Designing a nanobody against a small zinc finger protein

A glutamate stands out on a loop of the target, the small CPxCG-related zinc finger protein, where the starting nanobody's CDR2 gathers around it. The site also includes cysteine-bearing loops and a helix carrying neighbouring arginines.

Target: MTCSACGSATISFAVPAKHRSDAPSGAAIASFCPHCLTLESAPTEDEVTTDKPDFTRVSDRFPTQPERAIPLALAIGLCSSLATNRAAIESLLEAVERAGADPLLVFDRLSADPSIEPAIDLERRRHQLEQLRD

Starting nanobody: QVQLQESGGGLVQAGGSLRLSCTTSGFIDKNAIDSWFRQAPGEEREFVGAIFWKSGRTDYADSVKGRFTISRDNAKNTFYLQMNSLKTEDTAVYYCARFYENEDDELKQVWGQGTQVTVSS

Folding the sequences together gives this model.
Amino acid sequence: MTCSACGSATISFAVPAKHRSDAPSGAAIASFCPHCLTLESAPTEDEVTTDKPDFTRVSDRFPTQPERAIPLALAIGLCSSLATNRAAIESLLEAVERAGADPLLVFDRLSADPSIEPAIDLERRRHQLEQLRD
Amino acid sequence: QVQLQESGGGLVQAGGSLRLSCTTSGFIDKNAIDSWFRQAPGEEREFVGAIFWKSGRTDYADSVKGRFTISRDNAKNTFYLQMNSLKTEDTAVYYCARFYENEDDELKQVWGQGTQVTVSS
């Protein structure tokens, strides 16, 4: 599957039931762009390709364990509309933290990576999220 | 609101060249991604190429690399698709699109109406 913003090959993954309401359109399969970091719903025929999503395609600084990687990818994607998705994003970042990763540190490392050109202003989003958690 | 309009489509013989234009109006986002897609009859819409407004970097689908070039003219609010060495399989309706953040930090995508390109053998 390719990104509708920039045409890069995306990372398809199954959305766990506990996070399903946070997926685009509530879809069972989501598609995350490793270059511009957008999130889209994916067709159910992609189920065969979601067994082992490879988040190293985003960055060597991106978590690889699904318990960290999936809620982080969802949170980053939902930052496309922070005001609408605030509660979902906060819950997902808490899930990342409970799984043992520092999500805002990952935001920082992605913002500094020249191979990634986010469709959103990732530095501004990180700042906004830090303020909300105070 | 952002609006896009394509122009420059037409009939061209294989091996020929054509330049498409996409004129944009409305809000300017420094992080916008401007892109070209195409759709042949009976096919799904496919990515052709993109230009990242912030960096100026361009990316292309493998099928068009080396033959197509995207450029922009900020003074005219226009970006272009230069198509060289055209093949019959390049025949399609070509669409321009913009992916951008509005003033409320909401990511939006807008599309042009499409312009027909026909490559005859």

All structures and binding effects here are computed predictions, not laboratory measurements. Numbering runs sequentially along each chain, without an antibody scheme. Every swap is made in the incumbent, the best nanobody so far, and judged against it.

1. Q: What follows from F to N at position 52 and D to Y at position 59? A: Predicted binding is weaker, so the starting design stays. Binder F52 rests against target C6, H35 and E117, while binder D59 has no steady partner. Losing the ring may matter, but the new pose is too uncertain to tell.

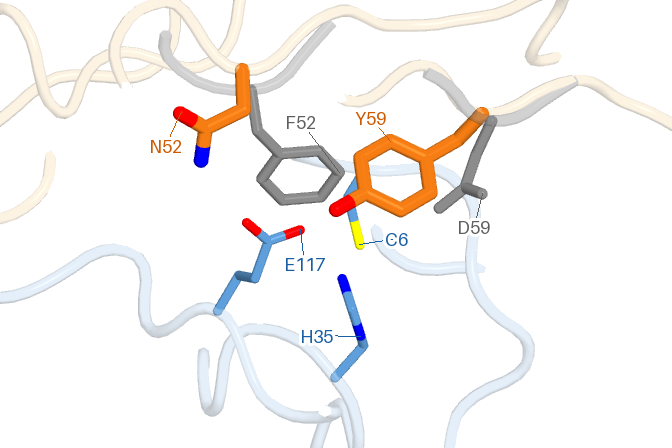
Swaps F52N and D59Y on the earlier pose, with old side chains gray, new ones orange, and target C6, H35 and E117 blue. In every panel, a dashed line is a polar contact in that particular model; the discussion ignores those that don't recur across predictions.

2. Q: What about R to G at position 57 with L to D at position 107? A: This design is predicted to bind worse and is dropped. Binder R57 pairs with target E117, and binder L107 lies against target S80, A119 and I120. No reliable pose emerges, though a carboxylate plausibly suits that largely nonpolar patch poorly.

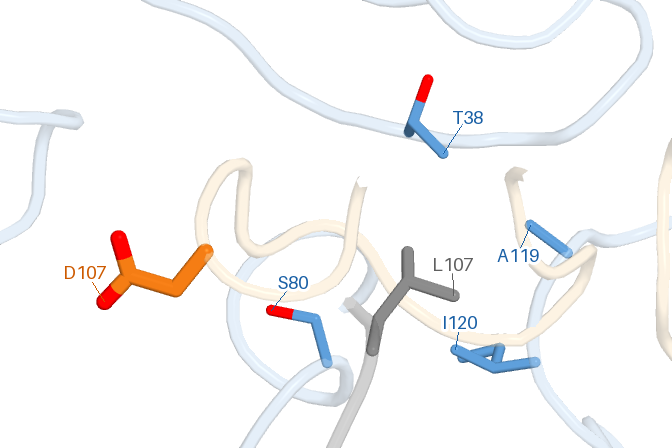
Swap L107D on the earlier pose, beside target T38, S80, A119 and I120.

3. Q: How does L to Y at position 107 fare, with N to D at position 102? A: It is less likely to bind, by the model, and the incumbent stays. Binder N102 has no lasting contact, so suspicion falls on tyrosine crowding the leucine's place. The pose is too uncertain to confirm this.

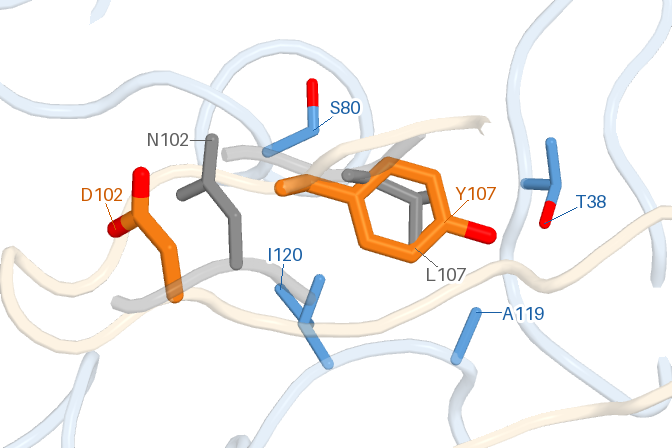
Swaps L107Y and N102D, with target T38, S80, A119 and I120.

4. Q: What comes of W to R at position 53 and F to L at position 99? A: Predicted binding is much stronger, and this design becomes the incumbent. Neither residue at position 53 steadily meets the target. In CDR3, L99 keeps the ring's contacts with target A5 and A119 but leaves T38. A smaller side chain may relieve crowding, although either swap could be responsible.

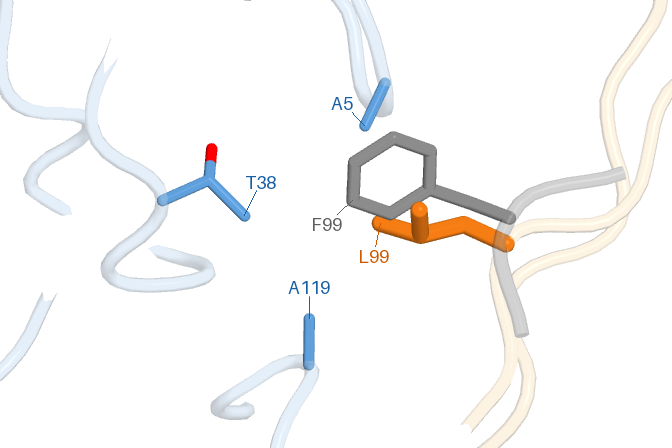
Swap F99L beside target A5, T38 and A119.

5. Q: And L to S at position 107 with Q to Y at position 109? A: The pair is predicted to weaken binding and is discarded. Serine keeps the backbone hydrogen bond to target S80 but loses leucine's packing against S80, A119 and I120. Tyrosine's added contact with target A5 apparently cannot compensate.

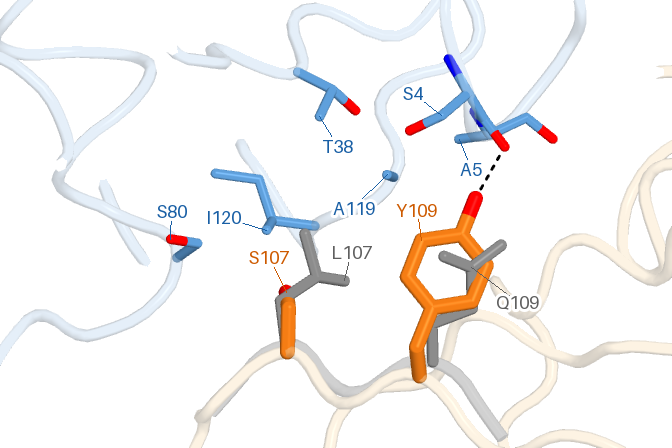
Swaps L107S and Y-for-Q at 109, with target S4, A5, S80, A119 and I120.

6. Q: What happens with D to N at position 105 and E to W at position 106? A: The design is far less likely to bind, by the model; neither swap stays. Neutral N105 trades a salt bridge with target R124 for a hydrogen bond and loses target Q128, suggesting that this helix favors negative charge. Binder W106 only grazes the target, and binder I33 leaves target A119.

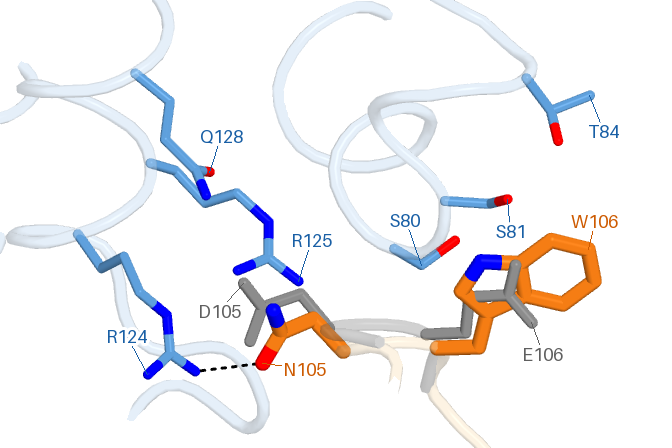
Swaps D105N and E106W, with target S80, S81, T84, R124, R125 and Q128.

7. Q: Where do L to A at position 99 and E to D at position 106 lead? A: To stronger predicted binding, and a new incumbent. Binder A99 merely brushes target A5, but D106 gains a hydrogen bond to target S81, and binder I33 reaches target C6. The shorter side chains may let the loops settle closer.

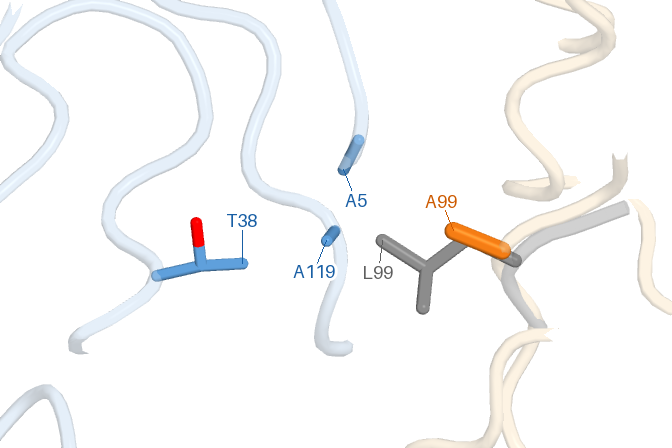
Swap L99A beside target A5, T38 and A119.

8. Q: What about S to T at position 55 with L to A at position 107? A: Predicted binding is much weaker, and the incumbent holds. Binder S55 hydrogen-bonds to target E117, which an added methyl might disturb, while alanine probably cannot span leucine's patch. The design cannot be placed reliably, so both explanations are tentative.

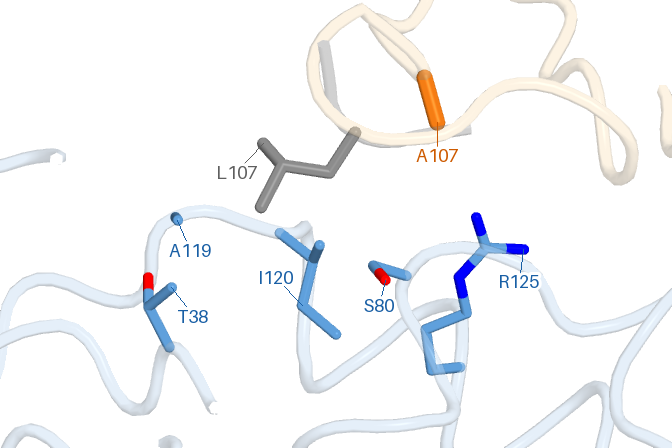
Swap L107A with target S80, A119, I120 and R125.

9. Q: How does D to Y at position 59 do alongside Q to T at position 109? A: The design is predicted to bind worse and is set aside. Tyrosine meets target H35 and hydrogen-bonds to E117, and binder R57 gains bonds too. However, threonine loses glutamine's hydrogen bond to the target's S4 backbone, and binder I33 leaves target C36. Those losses may outweigh the gains.

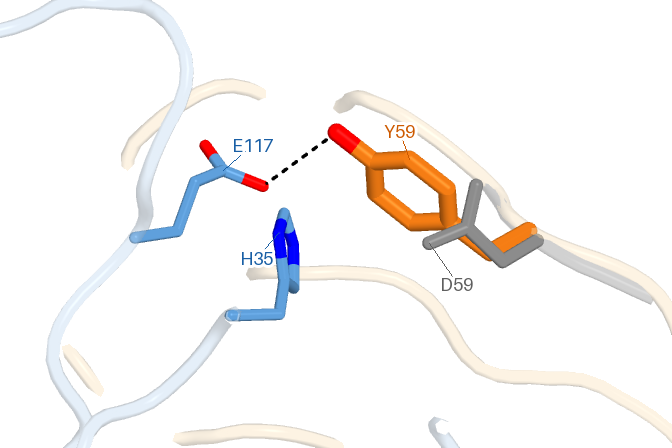
Swap D59Y beside target H35 and E117.

10. Q: What do R to N at position 57 and D to L at position 59 bring? A: They are predicted to strengthen binding, and both join the incumbent. Binder R57 only skims the target at this stage, whereas N57 hydrogen-bonds to target E117. Binder L59 lightly touches target C6, S8 and H35. Removing an acid near the glutamate may also help.

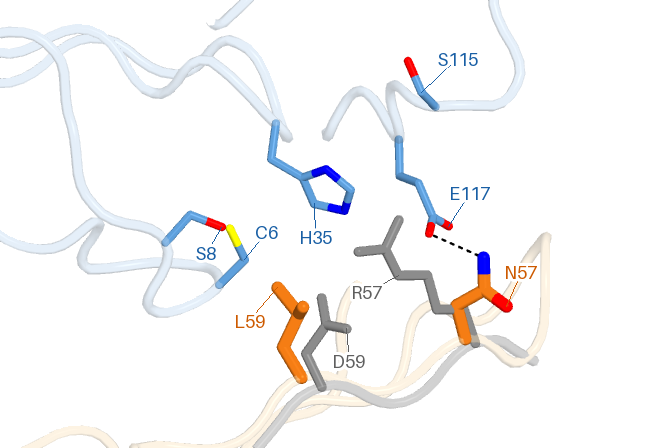
Swaps R57N and D59L, with target C6, S8, H35, S115 and E117.

11. Q: And S to R at position 55 with L to V at position 107? A: This design is predicted to bind much worse and is dropped. Arginine forms a salt bridge with target E117, yet valine no longer reaches target A119 and I120, and binder I33 leaves target A5. The new charge pair seemingly cannot replace nonpolar packing.

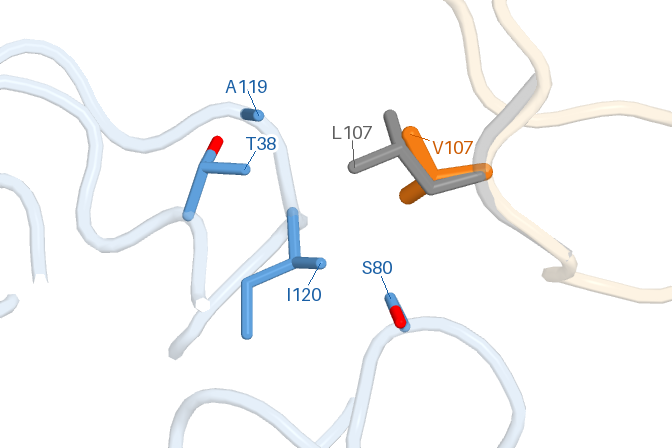
Swap L107V beside target T38, S80, A119 and I120.

12. Q: What follows from F to Y at position 52 and D to T at position 106? A: Binding is less likely, by the model, so nothing carries forward. Tyrosine hydrogen-bonds to the target's E117 backbone but gives up C6, while binder I33 loses target C36. Position 106 stays peripheral. The hydroxyl may draw the ring away from the cysteines.

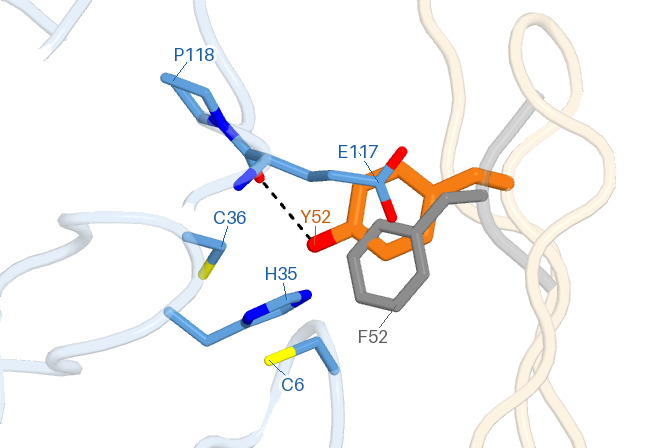
Swap F52Y with target C6, H35, C36, E117 and P118.

13. Q: What if S to R at position 55 comes with A to F at position 99? A: Predicted binding is far weaker, and the incumbent remains. Arginine again pairs with target E117, and phenylalanine meets target S4 and A5, but binder I33 loses target C6. The added bulk may prop the surfaces apart.

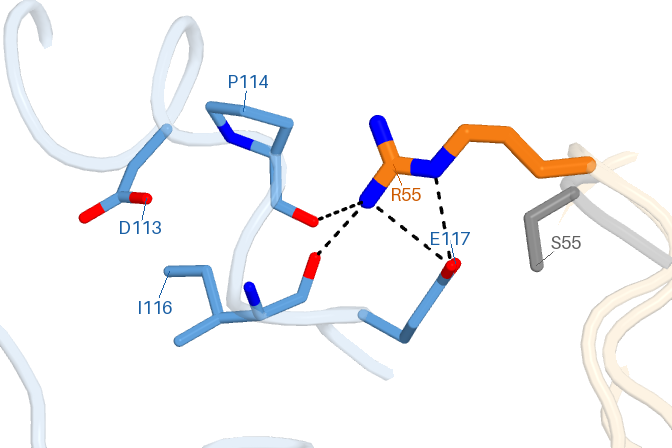
Swap S55R beside target D113, P114, I116 and E117.

14. Q: How about N to W at position 57 and A to R at position 99? A: These swaps are predicted to weaken binding and are not kept. Tryptophan leans on target H35 but forfeits asparagine's hydrogen bond to target E117. Arginine bonds to target S4 and E40, yet may be too large for this position.

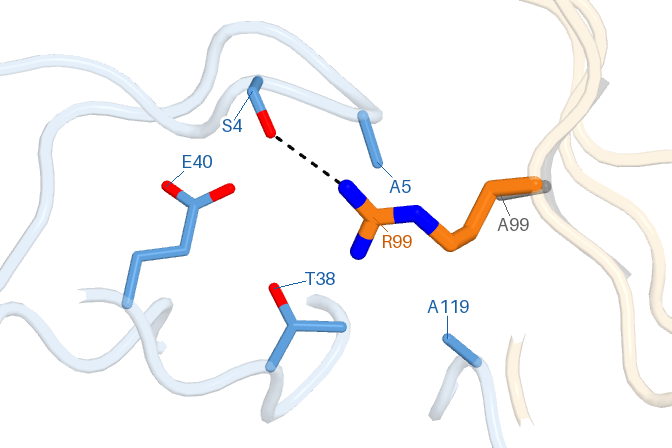
Swap A99R with target S4, A5, T38, E40 and A119.

15. Q: What comes of N to Y at position 31 and D to E at position 105? A: Predicted binding is about the same, and the incumbent stays. Tyrosine turns glancing contact with target I120 and D121 into firmer packing. Binder E105 keeps the salt bridge to target R124 but not R125, and binder E101 loses its bridge to R124. Gains and losses may cancel.

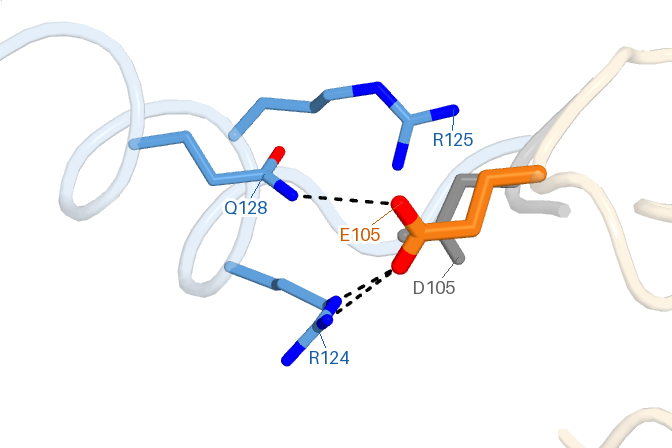
Swap D105E beside target R124, R125 and Q128.

16. Q: And I to V at position 33 with S to Y at position 55? A: The design is much less likely to bind, by the model, and is discarded. In CDR1, I33 spans target A5, C6, C36 and A119, whereas the shorter valine retains only A119. Tyrosine loses serine's hydrogen bond to target E117. Either loss could explain the decline.

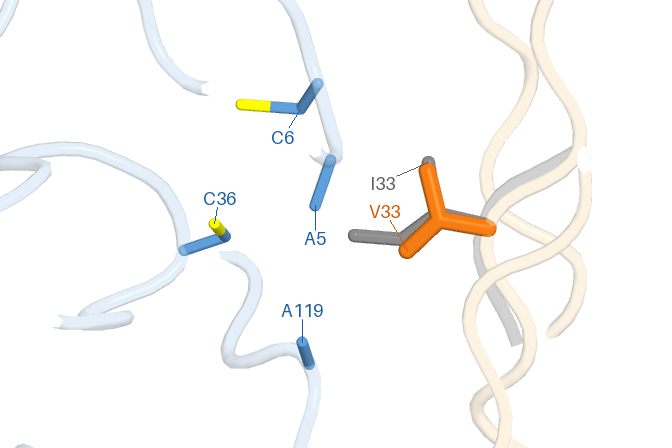
Swap I33V with target A5, C6, C36 and A119.

17. Q: What happens with F to P at position 52 and E to L at position 101? A: Predicted binding is much weaker, and neither swap survives. Proline loses target C6 and H35, while leucine cannot form glutamate's salt bridges to target R124 and R125. Binder I33 and N57 also lose contacts, suggesting a wider disturbance.

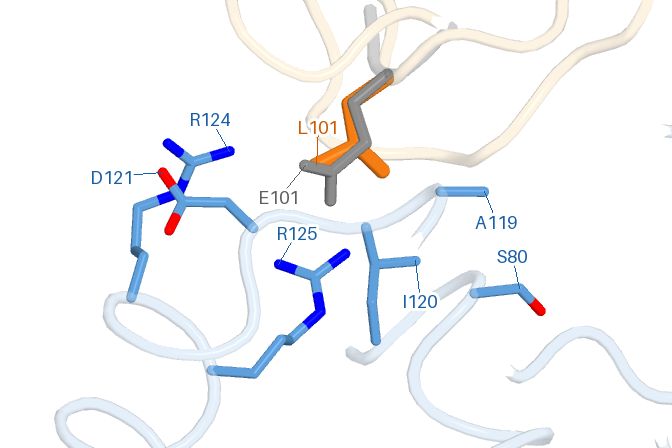
Swap E101L with target I120, D121, R124 and R125.

The overall best is design 10, predicted to bind much better than the start, with a confidently modelled interface. Its swaps leave it with R53, N57, L59, A99 and D106.

Final nanobody: QVQLQESGGGLVQAGGSLRLSCTTSGFIDKNAIDSWFRQAPGEEREFVGAIFRKSGNTLYADSVKGRFTISRDNAKNTFYLQMNSLKTEDTAVYYCARAYENEDDDLKQVWGQGTQVTVSS

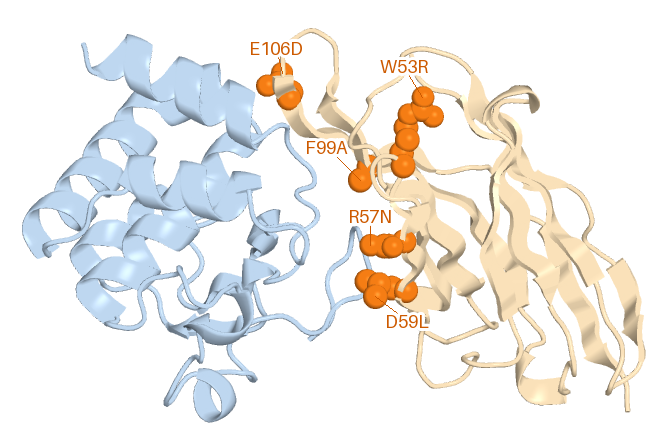
The final complex, with the target pale blue, the binder pale orange, and side chains that differ from the start as orange spheres.

So what does this target want? Since swaps come in pairs, individual preferences are inferences. The predictions favor nonpolar side chains of matching reach: binder I33 and F52 against the cysteine-bearing loops, and L107 across target S80, A119 and I120. They favor acids at binder positions 101 and 105, facing target R124 and R125, and compact hydrogen bonders at 55 and 57, facing target E117. They also favor a small residue at binder position 99, and glutamine at 109 to reach the target's S4 backbone.

They disfavor bulk at 55 or 99, neutralizing the acids at 101 or 105, and every tested replacement for L107. In these models, new polar bonds do not make up for disturbed packing around binder I33 and L107.